# Minibinder design against Marinilabiliaceae phosphoribosylpyrophosphate synthetase

The target is phosphoribosylpyrophosphate synthetase from Marinilabiliaceae, possibly a single domain of it.

Target sequence: MDTLSEAINTLIKEGFDENFRATEECVEALSSKKKYAPDALTIVKSYRFEGPTDPADEMVCFAIKANDGIKGTLVMSFNSEHSQAIETIQKIPGRI

Starting binder sequence: HKRLISKRTLRRWRRNVRFIKRFMKKNGMGFLLDLAYDMFYYIEKKKDYEIAYEYADTFEKLLNARVGKSKDKKAKRALDLLVRMKYHVQQYQ

All structures and binding changes described here are computational predictions, not experimental observations.

1. L79W/Q91N is predicted to diminish binding relative to the starting design. In binder helix 4, Trp79 keeps leucine's contact with target Ser5 and adds Asn9. Gln91 lies against target Met76, Ser77 and His82 and hydrogen-bonds to the Ser77 backbone, whereas the shorter Asn91 hardly reaches this strand. Lost reach is a plausible cause, though the mutations are not tested separately.

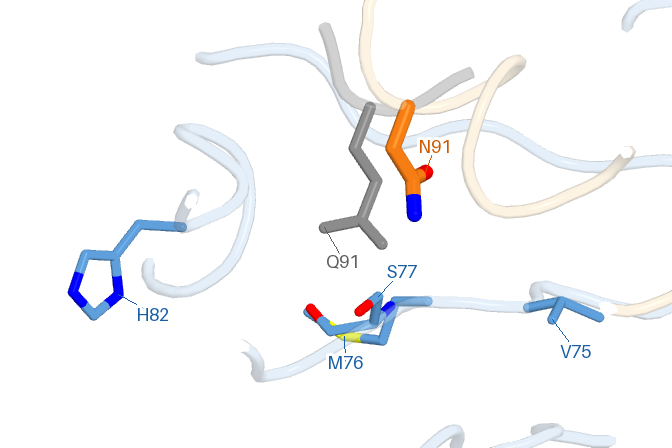
Q91N, with the old side chain in gray, the new one in orange, and target Val75, Met76, Ser77 and His82 in blue. Here and below, any dashes link polar atoms that lie close in one sampled model; some don't hold up in repeat predictions, and the text doesn't count them.

2. D80T is predicted to diminish binding sharply. Asp80, in binder helix 4, rests against target Thr3 and hydrogen-bonds to the Leu4 backbone. A carboxylate suits the exposed backbone NH groups at the start of a helix, and threonine probably cannot replace it. The model cannot place this variant reliably, so its contacts are unknown.

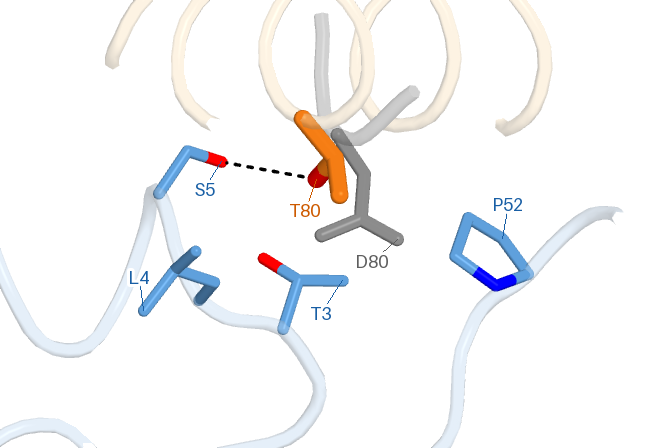
D80T beside target Thr3, Leu4, Ser5 and Pro52.

3. S6A/R84Y leaves predicted binding about the same. Binder loop residue 6 only grazes target Glu81 in either form. In helix 4, Tyr84 exchanges arginine's hydrogen bonds to the backbones of target Phe49, Glu50 and Asp57 for packing against Gly51, Pro52 and Asp57, retaining Met59. The gains and losses may cancel, and the starting design stays.

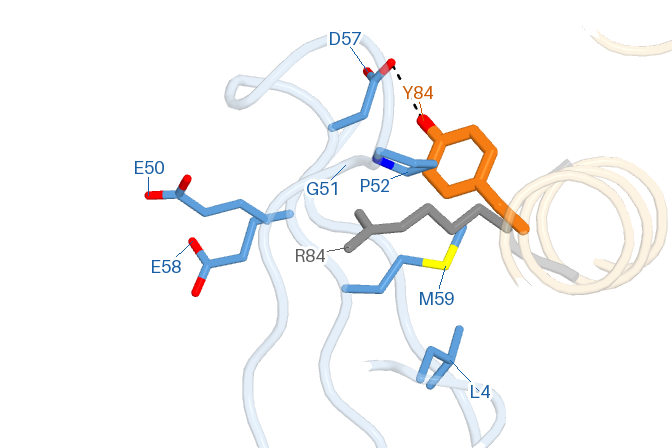
R84Y among target Glu50, Gly51, Pro52, Asp57 and Met59.

4. H88Y is predicted to boost binding. Histidine at this helix 4 position contacts target Ser77. Tyrosine keeps that contact, adds Asn79, and hydrogen-bonds to Asn79 and Glu81, suggesting that a longer ring with a hydroxyl tip better reaches this polar target loop. The variant becomes the best design so far.

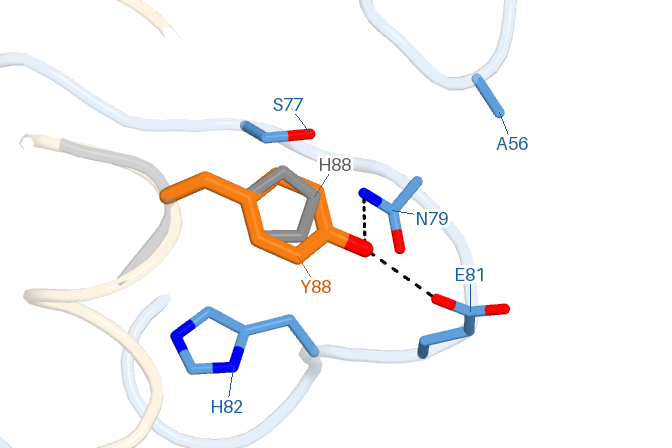
H88Y with target Ser77, Asn79, Glu81 and His82.

5. With L79Y, predicted binding is essentially unchanged. Tyrosine lies against target Ser5 just as leucine does, so the larger ring finds no additional partner. Hydrogen bonds elsewhere are both gained and lost, and the binder keeps Leu79.

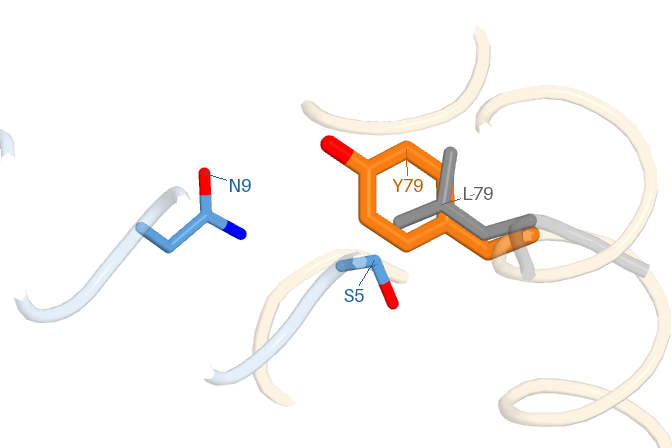
L79Y near target Ser5 and Asn9.

6. R12Y/K76L is predicted to diminish binding greatly. Arg12, in binder helix 1, forms salt bridges with target Asp54 and Asp57, while Tyr12 reaches only Thr53. Lys76, in helix 4, pairs with target Asp2 and Glu6, while Leu76 has no lasting contact. Losing charge pairing at two acidic patches is the likely cause, but each mutation's share is unknown.

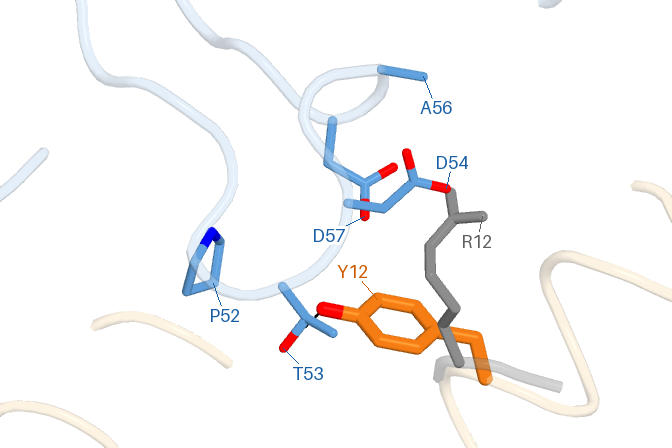
R12Y with target Thr53, Asp54 and Asp57.

7. Y87L alone is predicted to diminish binding substantially. Tyr87, in binder helix 4, spans target Ile8 on a helix and Val75 on a strand, whereas leucine touches only Val75. Binder Arg3, Tyr88 and Gln91 also each lose a hydrogen bond. The large ring appears to bridge the two target elements and steady the surrounding interface.

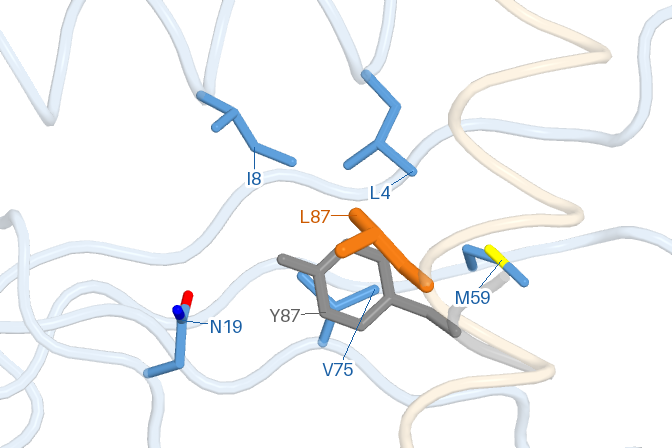
Y87L among target Leu4, Ile8, Asn19, Met59 and Val75.

8. R12H/R84I is predicted to diminish binding severely. It removes the arginine that pairs with target Asp54 and Asp57 and the one that hydrogen-bonds to the Glu50 and Asp57 backbones. Shorter, largely uncharged replacements probably serve this acidic region poorly, but no dependable bound structure emerges to show what they do.

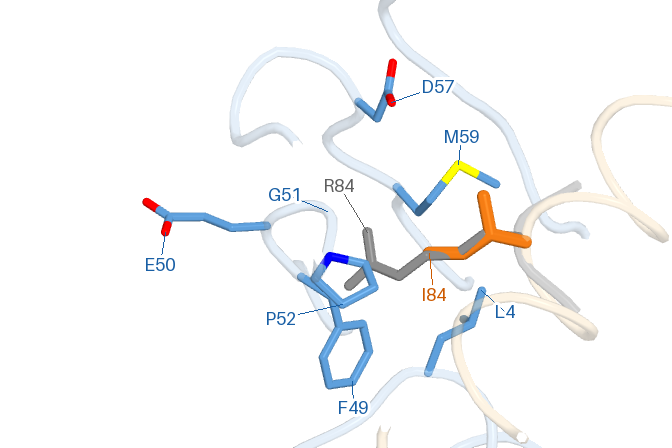
R84I with target Phe49, Glu50, Asp57 and Met59.

9. E60W/V83T is predicted to boost binding. Glu60, in binder helix 3, has no stable target partner, whereas Trp60 lies against target Ile8. Thr83, similar in shape to valine, keeps the helix 4 contacts with target Leu4 and Ser5. New hydrophobic packing may outweigh the loss of two hydrogen bonds from binder Tyr88, though neither mutation is isolated. Both are carried forward.

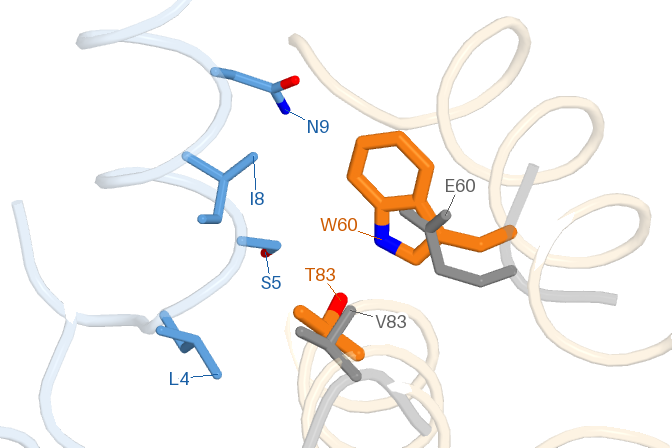
V83T and E60W beside target Leu4, Ser5, Ile8 and Asn9.

10. Together, T83V/M85I/Y88H are predicted to diminish binding. Binder residue 83 still meets target Leu4 and Ser5, residue 85 has no steady contact either way, and residue 88 only brushes the target before and after. These local contacts do little to explain the result, although binder Gln91 loses its hold on target Met76 and the Ser77 backbone.

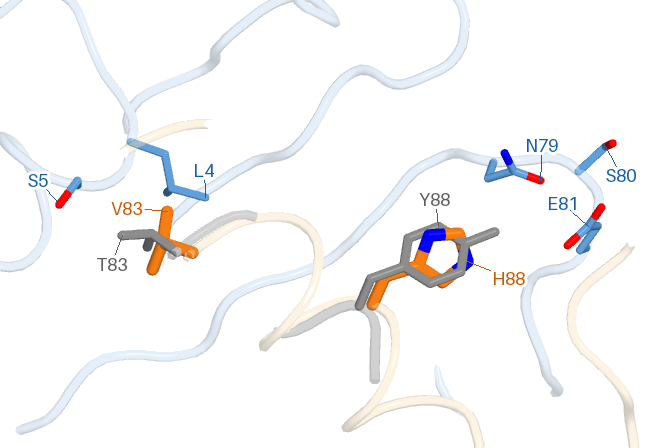
Y88H and T83V with target Leu4, Ser5, Asn79, Ser80 and Glu81.

11. D80N is predicted to diminish binding. Asparagine preserves both the contact with target Thr3 and the hydrogen bond to the Leu4 backbone, while binder Arg84 loses its bond to the target Glu50 backbone. Since the shape is nearly the same, aspartate's negative charge probably matters at the partially positive start of the target helix.

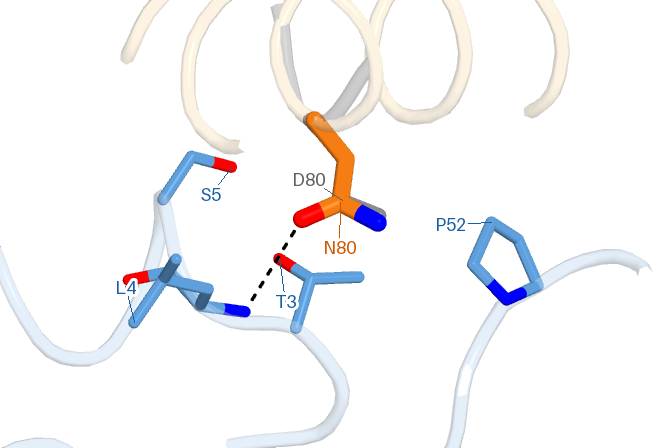
D80N beside target Thr3, Leu4 and Ser5.

12. N64T/D80F is predicted to diminish binding steeply. Thr64, in binder helix 3, lacks asparagine's hydrogen bond to target Asn9. Phe80 cannot hydrogen-bond through its side chain to target Leu4 and lies against Gly51, Pro52 and Met59 instead. The binder shifts and loses salt bridges to target Asp2 and Asp57, which the new packing apparently cannot offset.

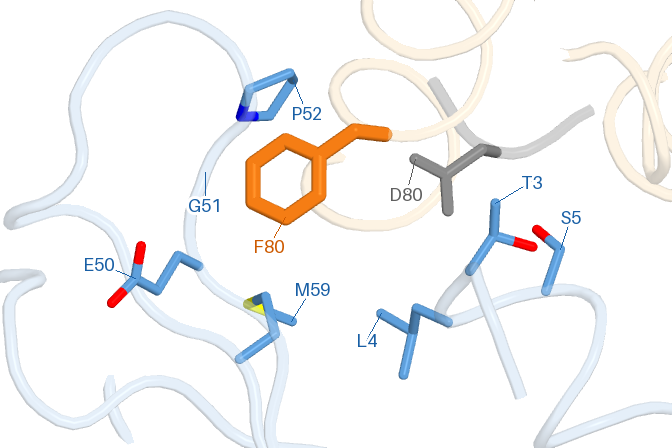
D80F with target Thr3, Leu4, Gly51, Pro52 and Met59.

13. W60M/Q91M makes little difference to predicted binding. Met60 gives up tryptophan's contact with target Ile8. Met91 loses glutamine's hydrogen bond to the target Ser77 backbone but fits against Met76, Ser77 and Gln84. New hydrogen bonds from binder Ser6 and Thr9 to target Glu81 may help compensate. Variant 9 remains the best design so far.

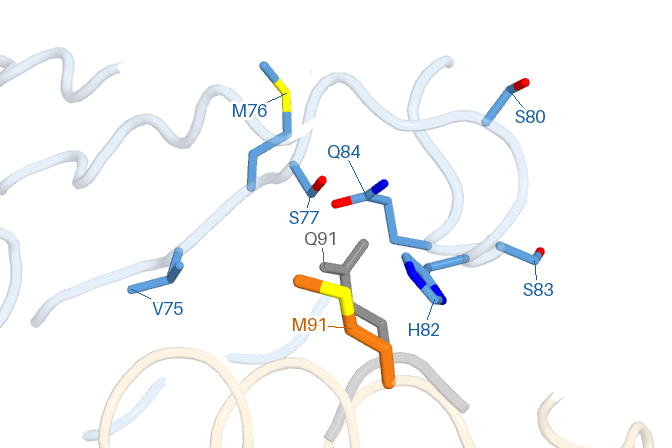
Q91M among target Met76, Ser77, His82 and Gln84.

14. R3P/N16W/R84Y is predicted to boost binding. Binder loop residue Pro3 trades a hydrogen bond to target His82 for packing along Glu81, His82 and Ser83. In helix 1, where Asn16 has no lasting contact, Trp16 covers target Pro52, Thr53 and Asp57 and hydrogen-bonds to Thr53. Tyr84 replaces arginine's backbone bonds with broader packing across target Leu4, Gly51, Pro52, Asp57 and Met59. The two rings may enclose the Pro52 loop together, but individual contributions are unresolved. All three mutations are kept.

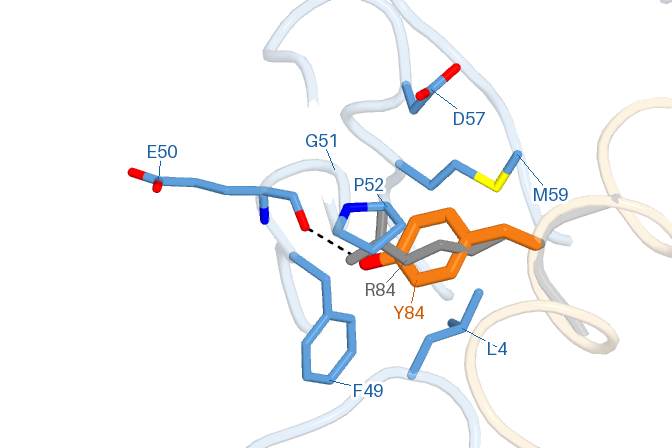
R84Y with target Leu4, Gly51, Pro52, Asp57 and Met59.

15. W16N/Y84R/Y88H is predicted to diminish binding strongly. Asn16 loses all of tryptophan's target contacts. Arg84 regains bonds to the target Glu50 and Asp57 backbones but packs only against Met59, and His88 keeps target Met59 while losing Ser80. Reduced aromatic coverage is a reasonable explanation for the combined effect.

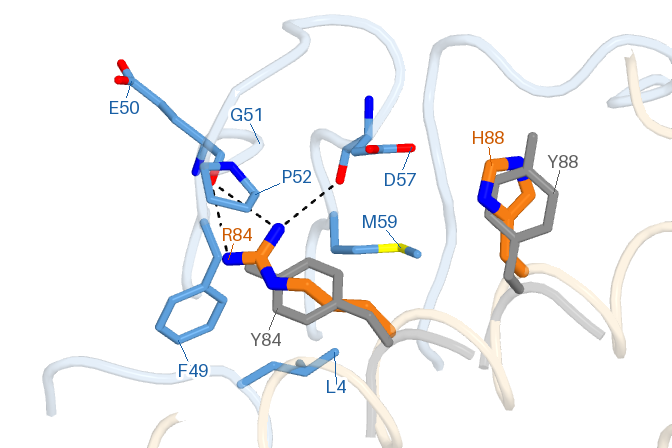
Y84R and Y88H with target Glu50, Pro52, Asp57 and Met59.

16. Q90I/Y92F, near the end of helix 4, is predicted to boost binding. Ile90 keeps the contact with target Leu30 and packs against Arg21 in place of a hydrogen bond. Phe92 stays against target Glu81 and His82 without tyrosine's bond to the Glu81 backbone, and binder Ser6 gains hydrogen bonds to Glu81. Nonpolar packing seems sufficient at these two positions, and the pair joins the best design so far.

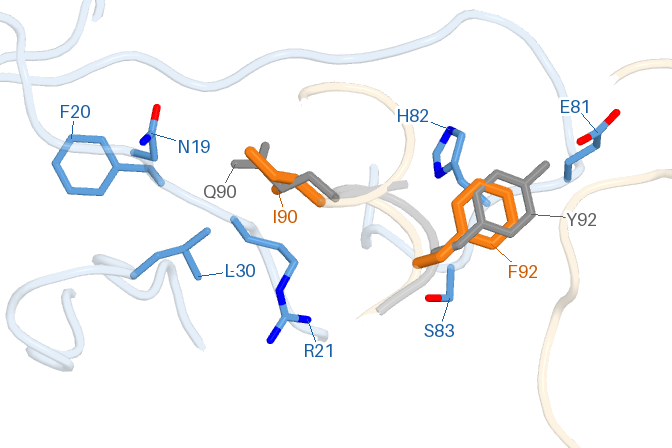
Q90I and Y92F near target Arg21, Leu30, Glu81 and His82.

17. D80F/Y84N is predicted to diminish binding greatly. Phe80 touches target Thr3 and Pro52 but forfeits aspartate's hydrogen bonds to Leu4 and Ser5. Asn84 retains only target Pro52 from tyrosine's broad footprint. Both losses probably matter, and the first agrees with the other replacements of binder Asp80.

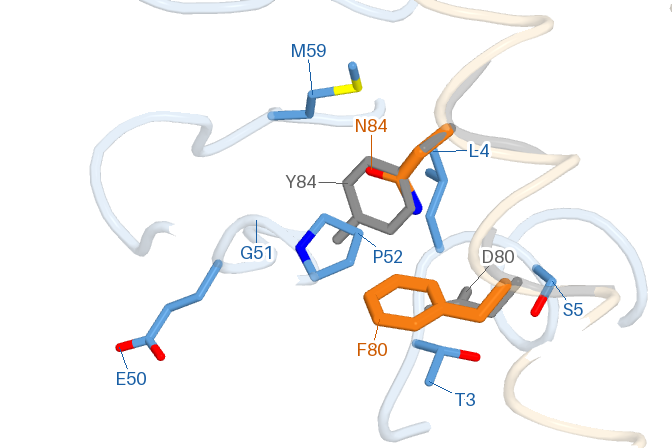
Y84N and D80F among target Thr3, Leu4, Ser5, Pro52 and Met59.

18. L79Y/Y88R is predicted to diminish binding sharply. Tyr79 adds packing and a hydrogen bond with target Asn9. Arg88 bonds to target Ser77 and the Glu81 backbone but loses tyrosine's packing against Ser77 and Asn79. Binder Lys2 and Lys69 also come close to the like charges of target Arg21 and Lys13. Because L79Y alone is neutral in an earlier background, Y88R is the likelier cause.

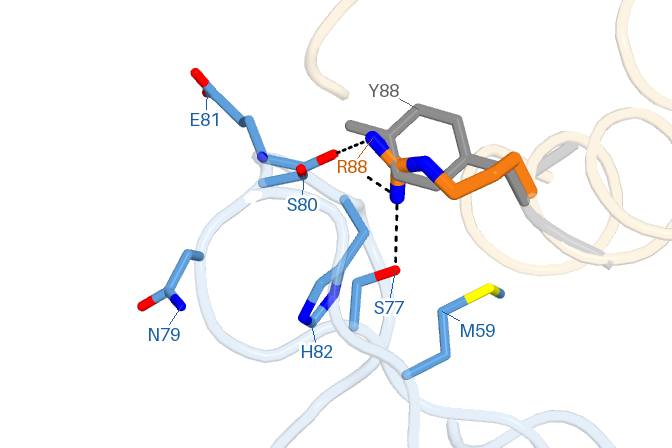
Y88R with target Met59, Ser77, Asn79 and Glu81.

19. Y88T/Q91F is predicted to diminish binding. The small Thr88 touches only target His82, abandoning Met59, Ser77, Asn79 and Glu81. Phe91 packs widely, including against target Met59, Val75 and Met76, but loses glutamine's hydrogen bonds with Ser77, Ser83 and Gln84. The added nonpolar contact apparently falls short of what the two positions give up.

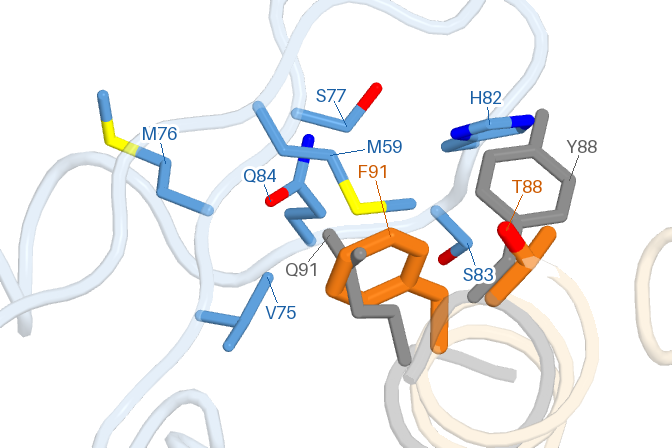
Q91F and Y88T among target Met59, Ser77, His82, Ser83 and Gln84.

The best design overall is variant 16, which carries R3P/N16W/E60W/V83T/R84Y/H88Y/Q90I/Y92F. These mutations are predicted to boost binding greatly over the start, and the interface is modelled with confidence.

Final binder sequence: HKPLISKRTLRRWRRWVRFIKRFMKKNGMGFLLDLAYDMFYYIEKKKDYEIAYEYADTFWKLLNARVGKSKDKKAKRALDLLTYMKYYVIQFQ

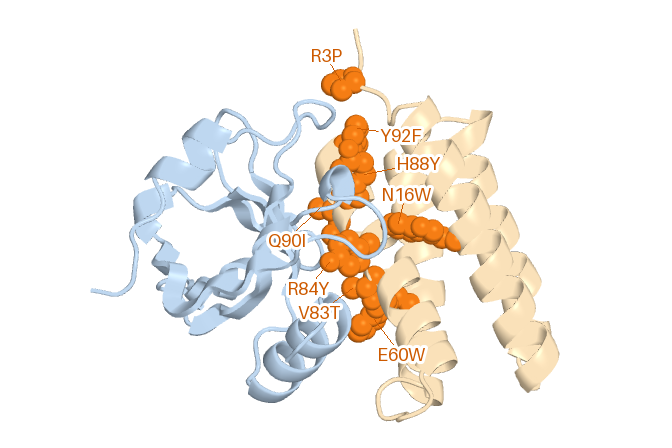
The whole final complex, with the target in pale blue, the binder in pale orange, and side chains that differ from the start as orange spheres.

The predictions favor an interface carried by binder helix 4. Single mutations give the clearest support to Asp80, which caps the target helix at Leu4 and Ser5; Tyr87, which spans target Ile8 and Val75; and Tyr88, which reaches the polar target loop at Asn79 and Glu81.

Combined mutations suggest further preferences: aromatic rings at binder positions 16 and 84 around target Pro52, tryptophan at 60 against target Ile8, and nonpolar side chains at 90 and 92. They also favor positive charges at binder positions 12 and 76, facing target Asp57 and Glu6. Binder position 91 appears to suit a long, flexible side chain, with glutamine supplying hydrogen bonds and methionine possibly tolerated.

The predictions argue against replacing binder Asp80, even with asparagine, shrinking the tyrosines at 87 and 88, or removing the charges of Arg12 and Lys76 together. Extra bulk looks most useful where a position previously had no target contact, and risky where it displaces hydrogen bonds at 80 or 91.